This site asks a binder to cover greasy and aromatic side chains on a small set of strands and helices while accommodating the lysines and acids around them. The target is a glutaredoxin domain-containing protein from Diacronema lutheri, possibly a single domain of it, and the binder is a nanobody. All structures and binding outcomes here come from computation, not measurement.

Target sequence: MGDANAGIQILVTAMGSNALQVAETRKLVDLLLNKKVTFEQIDGSSDADLRNKMWEKSGKRSYPQIFLNGEFWGDLDMIQSLVDNNEFDKTFAAYMTGPTPRNTQQE

Starting nanobody: QVQLVESGGGLVQAGDSLRLSCAASGRDYFGILSGWFRQAPGKERERVASINILEGKTDYADSVKGRFTISRDNAKRTLYLQMNTLKPEDTAVYYCAAGLGLDYSYWGQGTQVTVSS

Folding the sequences together gives this model.
Amino acid sequence: MGDANAGIQILVTAMGSNALQVAETRKLVDLLLNKKVTFEQIDGSSDADLRNKMWEKSGKRSYPQIFLNGEFWGDLDMIQSLVDNNEFDKTFAAYMTGPTPRNTQQE
Amino acid sequence: QVQLVESGGGLVQAGDSLRLSCAASGRDYFGILSGWFRQAPGKERERVASINILEGKTDYADSVKGRFTISRDNAKRTLYLQMNTLKPEDTAVYYCAAGLGLDYSYWGQGTQVTVSS
């Protein structure tokens, strides 16, 4: 079997009764896009079987959740902590595939 | 803050098995890195087994391969080390460690494992 869980996956919700979790999902997605991180979004309202398996692994029934290679890592607070401590870029460098502005990051 | 507490150590005979547990509190997660380290008197601390979820890797020291198994249950906030076929040279203080990023930032106080011949 191939590496179906490889990379960064986020469990998200775009719909639902919990506006805070929808807003946090949006904040997480925006942060990852601004950081040029490659990731897959999994909509928990669209795939209940996969959602339930992910909730089982994390022990939490919430959104958003961040998984690395199929293992639960954390949530928005976790990523924000790495950003606040200037640890994010070096930690996730292998997953940052977007273009880097040349004229602001010359050696 | 993450606080790590080891349990399951003790005095056993060569050939016995032990299972070490590491409970995490303070945060709900172990982060990217989790692992077991050990230190015998007069020796440097060595990595025994580790999980790196960013790279999708589990790694073991050569001296314990095939005998020790690391596992992690995030729902229970617990890291395990199953130690089979224990030898006197496995005698050490065993430490649980975790890192939110790429460094082990949180360490337990350790649990003593003593293997008599």

Residues are numbered sequentially along each chain, not by an antibody scheme. At the start, the binder's CDR1 lies against target K60, L68, F72 and W73, CDR2 against the target's L68 to W73 stretch and Y95, and CDR3 against target W73, M78 and T91. Every swap is in the binder, and each mutant is made from the running best and compared with it.

## A longer acid in CDR3

D103->E is predicted to be helpful and becomes the running best. The aspartate sits near target E87, a like charge, whereas the glutamate lightly touches target K90. Relief of repulsion may explain the gain, which comes even though binder L54 loses its packing on target T91 and F92.

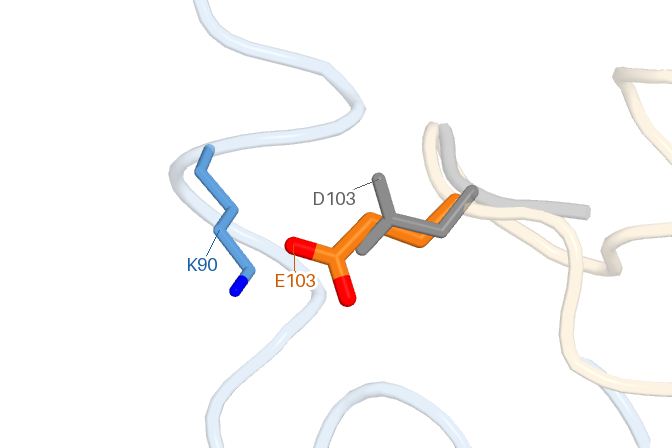
D103->E beside target K90, with the old side chain in gray, the new one in orange and target residues in blue. Only one of the repeated predictions is pictured each time, with dashes for its possible hydrogen bonds; a bond that most other predictions lack is treated as absent in the text.

## Valine and arginine

With L54->V/E103->R, computed binding goes down. In CDR2, valine keeps leucine's backbone hydrogen bonds to target N69 and Y95 and its packing on Y95. The arginine finds no steady partner, perhaps because target K90 repels it, but neither swap can be blamed alone.

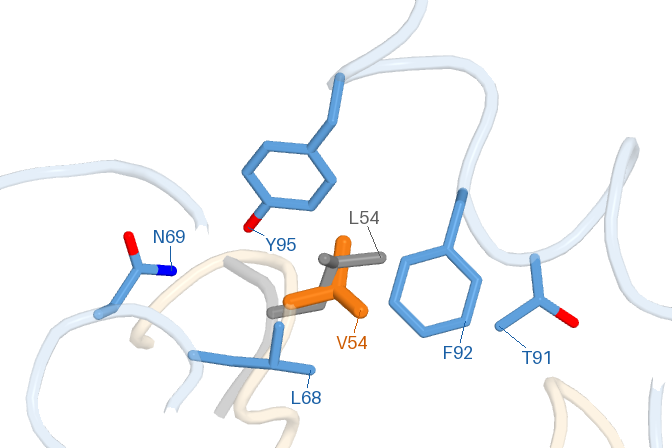
L54->V among target L68, N69, T91, F92 and Y95.

## Phenylalanine at 54

Predicted affinity is far lower for L54->F. Leucine fits against target Y95, while the mutant cannot be placed on the target with confidence. A rigid ring may be hard to fit without disturbing the backbone hydrogen bonds there.

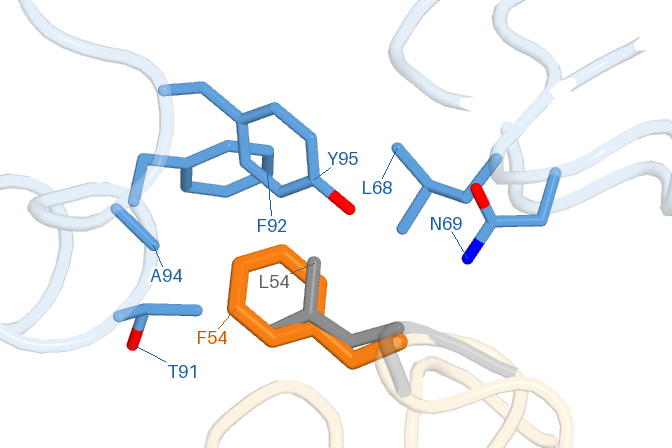
L54->F with target L68, N69, T91, F92, A94 and Y95.

## Tryptophan at 102

L102->W is predicted to be very harmful. This CDR3 leucine rests on target T91 in a helix, and the tryptophan mutant has no reliable binding mode. The indole is plausibly too large for the space.

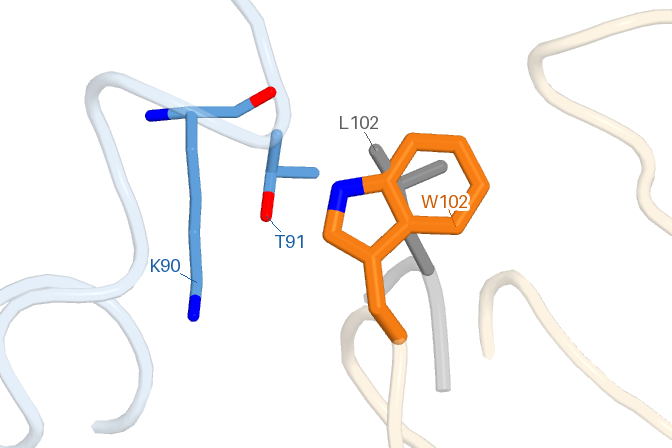
L102->W near target K90 and T91.

## A swap in each loop

Computed binding drops sharply with G31->S/G56->D/L100->I. Beforehand, G31 in CDR1 grazes target W73 and M78, G56 in CDR2 grazes target N69, and L100 in CDR3 packs on target M78 with a backbone hydrogen bond to W73. The mutant's placement is uncertain. Side chains at the former glycines could crowd the interface, though the cause is not isolated.

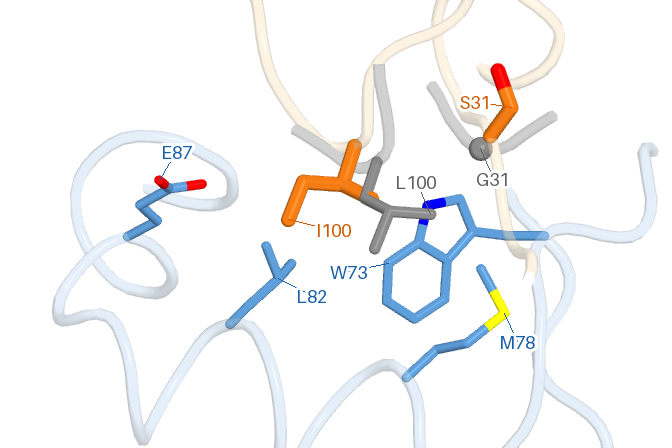
L100->I and G31->S, laid onto the earlier design's pose, with target W73, M78, L82 and E87.

## Reworking CDR1

D28->F/F30->L/I32->T raises predicted affinity and becomes the running best. Binder D28, initially salt-bridged to target K60, has no steady contact by this stage; phenylalanine packs on target D77, M78 and S81. T32 trades isoleucine's packing on target L68 and W73 for a hydrogen bond to W73, while binder L100 loses its own bond to that residue. Position 30 has no steady contact either way. Covering the methionine with a ring is a plausible benefit, but the credit belongs to the set.

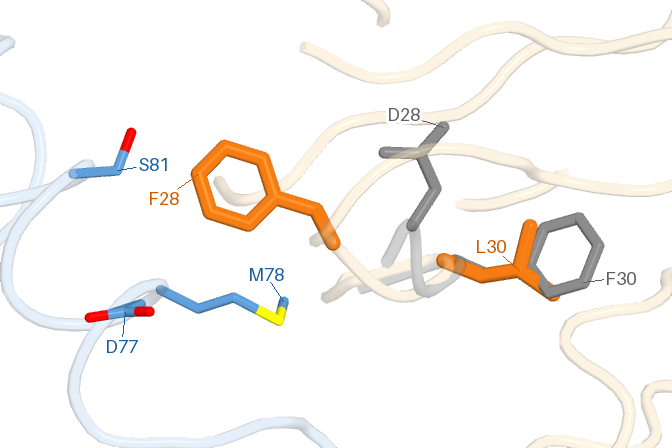
D28->F and F30->L with target D77, M78 and S81.

## A methyl group at 56

Computed binding goes up with G56->A, which is carried forward. Alanine, like glycine, only brushes target N69, and binder Y29 gains packing on target K60. The local contacts explain little; the methyl group may steady CDR2.

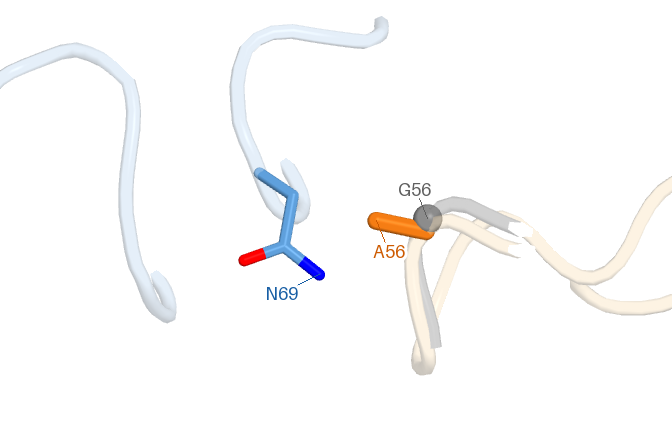
G56->A next to target N69.

## Exchanging isomers

I53->L/L100->I is predicted to be helpful, giving a new running best. L53 in CDR2 retains the packing on target L68, E71 and W73 and the backbone hydrogen bond to N69. Position 100, by now touching only target L82, also reaches W73 and M78 as isoleucine, and binder Y29 gains a hydrogen bond to target K60. Fuller hydrophobic packing may be responsible, though the swaps are not separated. Evidently I100 is acceptable in this setting, despite its part in the earlier triple mutant.

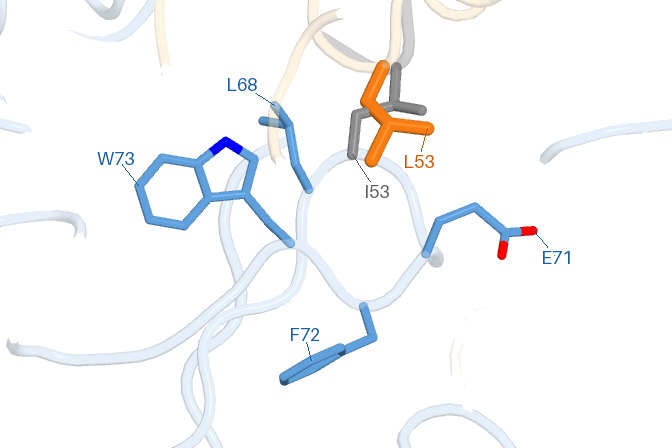
I53->L against target L68, E71, F72 and W73.

## Tryptophan at 28

For F28->W, predicted affinity is lower. The larger ring covers the same target residues, D77, M78 and S81, but contacts shift elsewhere. The binder framework gains contacts with target K57, S58 and G59, while hydrogen bonds from binder L54 to target Y95 and from binder N74 to target F72 disappear, as does A56's packing on target N69. The extra bulk seems to nudge the whole nanobody.

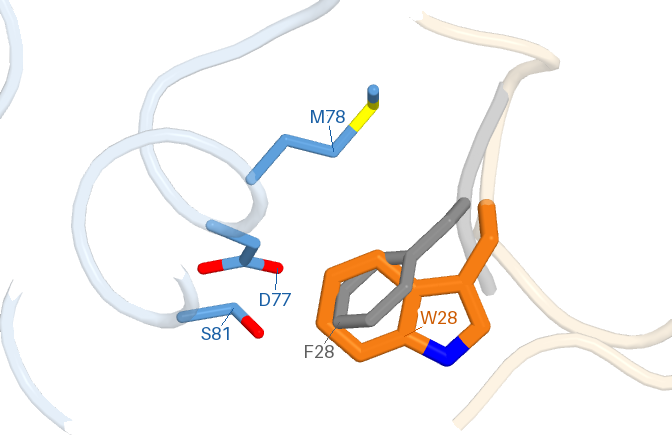
F28->W over target D77, M78 and S81.

## Leucine at 29

Y29->L sends computed binding far down. This CDR1 tyrosine hydrogen-bonds to target K60 and packs on K60, F72, D75 and M78. Leucine touches target F72, G74 and M78 but loses K60 and D75, and binder F28 slips off target D77. A shorter, nonpolar side chain apparently cannot span this mixed surface.

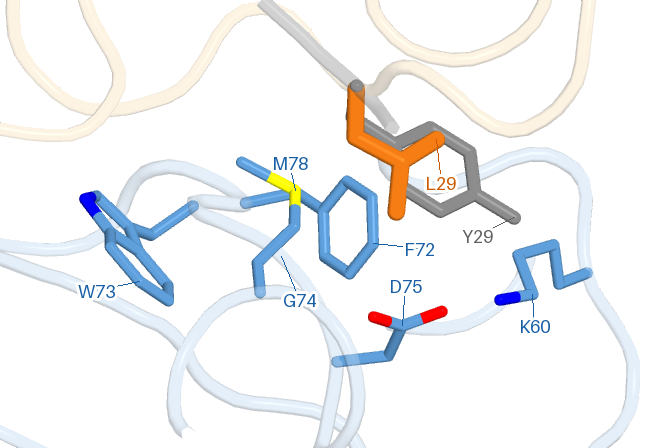
Y29->L with target K60, F72, W73, G74, D75 and M78.

## Asparagine at 28

F28->N is predicted to be harmful. Where the ring covers target D77, M78 and S81, the small amide just grazes M78. This single swap suggests that the ring's packing matters.

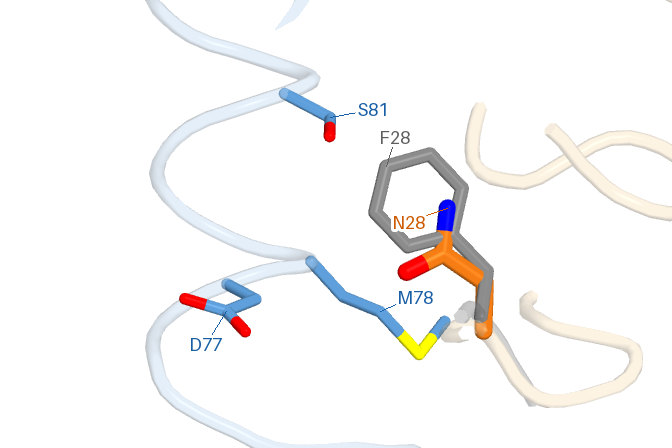
F28->N beside target D77, M78 and S81.

## Asparagine with isoleucine

Computed binding goes down for F28->N/L53->I. N28 packs only on target M78. I53 keeps target L68, W73 and the bond to N69 but loses E71, and binder A56 comes away from N69. Since F28->N is unfavorable alone, this says little about position 53.

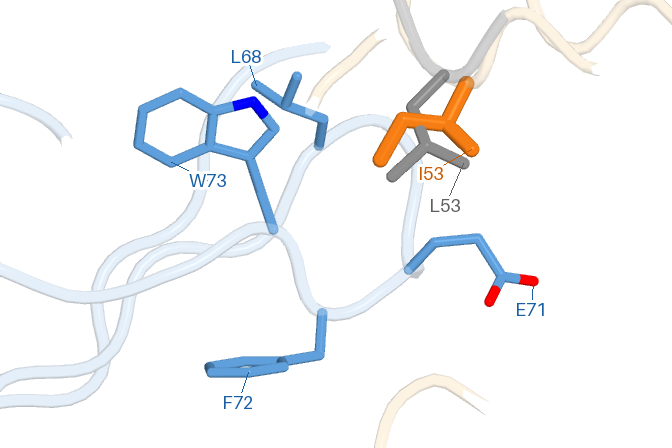
L53->I with target L68, E71, F72 and W73.

## Phenylalanine and serine in CDR2

L53->F/A56->S gives much lower predicted affinity. L53 lies on the target's strands and A56 against target N69, but no dependable complex emerges for the mutant. Crowding by the ring or a poorly placed hydroxyl could be the cause.

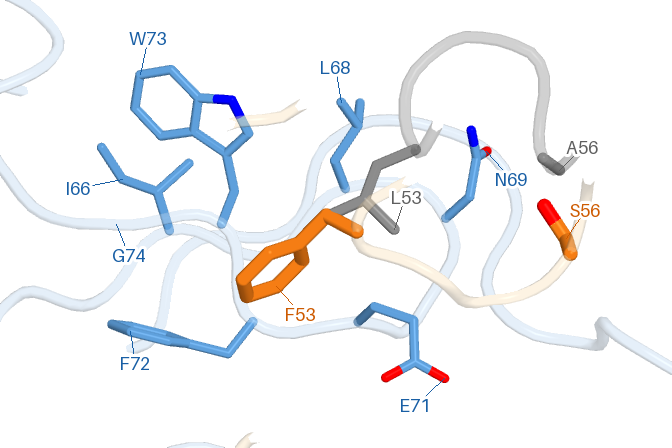
L53->F and A56->S, laid onto the earlier design's pose, with target I66, L68, N69 and E71 to G74.

## Phenylalanine at 29

Predicted affinity falls with Y29->F. Without the hydroxyl, the hydrogen bond to target K60 is gone and the ring retains only a light touch on target M78. The framework also rearranges: binder N74 moves from target F72 to K57 and S58, and binder A75 loses its backbone bond to K57. The hydroxyl probably holds the ring in place.

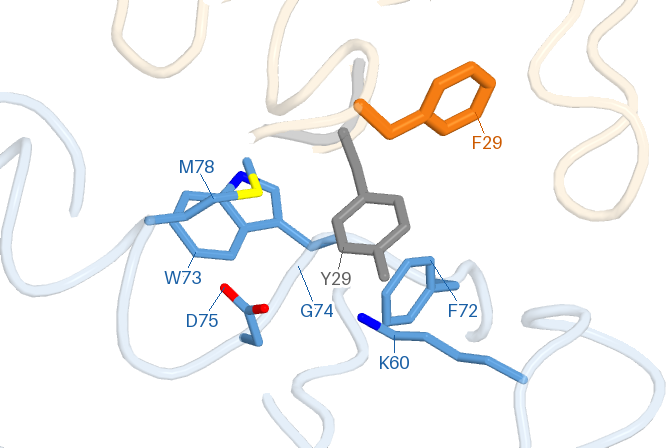
Y29->F with target K60, F72, W73, G74, D75 and M78.

## Tryptophan at 54

L54->W is predicted to be strongly harmful. The indole adds packing on target I8, T91 and F92 to leucine's L68 and Y95, and bonds to the backbone of T91, but the backbone hydrogen bond to Y95 is lost. Broader contact is no guarantee of a better design: as with phenylalanine here, the bulk may strain the fit.

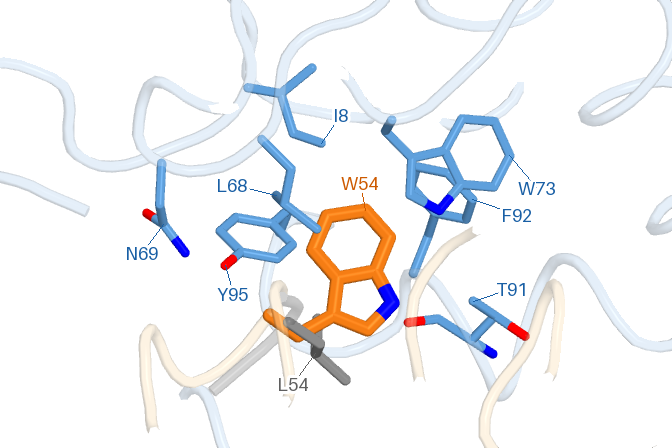
L54->W among target I8, L68, N69, W73, T91, F92 and Y95.

## Aspartate and leucine

With F28->D/I100->L, both starting residues return and computed binding goes down. D28 only skims target M78, L100 keeps target M78 and L82 but loses W73, and binder R27 loses its salt bridge to target D77. An acid near D77 may add repulsion to the lost packing, though the swaps' shares are unknown.

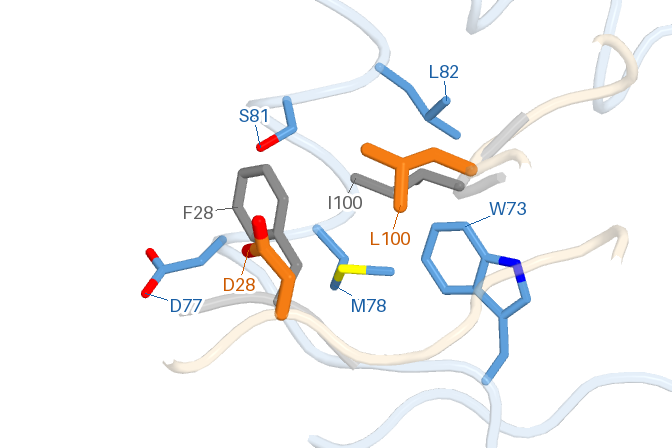
I100->L and F28->D with target W73, D77, M78, S81 and L82.

## Valine and arginine in CDR1

Predicted affinity is far lower with F28->V/G31->R, and the mutant's position on the target is unresolved. Valine removes the ring over target M78, while arginine puts a long, charged chain where glycine skirts target W73 and M78. Either could be responsible.

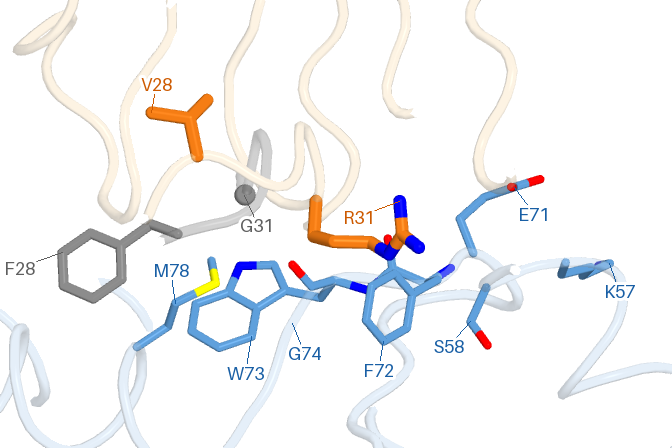
G31->R and F28->V, laid onto the earlier design's pose, with target K57, S58, E71 to G74 and M78.

## What the predictions favor

The best design overall carries D28->F/F30->L/I32->T/I53->L/G56->A/L100->I/D103->E. Its predicted affinity is far higher than the start's, and its interface is modelled with confidence.

Final nanobody: QVQLVESGGGLVQAGDSLRLSCAASGRFYLGTLSGWFRQAPGKERERVASINLLEAKTDYADSVKGRFTISRDNAKRTLYLQMNTLKPEDTAVYYCAAGIGLEYSYWGQGTQVTVSS

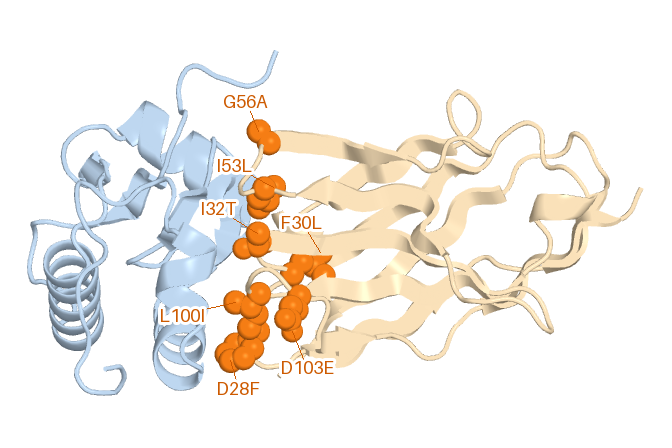
The final complex, with the target in pale blue, the binder in pale orange and side chains that differ from the start as orange spheres.

In CDR1, the predictions favor phenylalanine at 28 over the target's M78 helix and tyrosine at 29 reaching target K60, supported by R27 pairing with target D77 and T32 bonding to target W73. Elsewhere they favor medium-sized aliphatic side chains: L53 and L54 on the target surface formed by L68, W73 and Y95, I100 on target W73, M78 and L82, and L102 on target T91. Alanine suits binder position 56 and glutamate suits 103. Backbone hydrogen bonds from CDR2 to target N69 and Y95, and from framework N74 and A75 to target F72 and K57, complete the modelled interface.

The predictions argue against aromatic rings at binder position 54, tryptophan at 28 or 102, a small polar residue at 28, and losing the hydroxyl at 29. Replacing G31, or using a ring at 53, a polar residue at 56 or arginine at 103, also looks risky, although these appear only in combinations.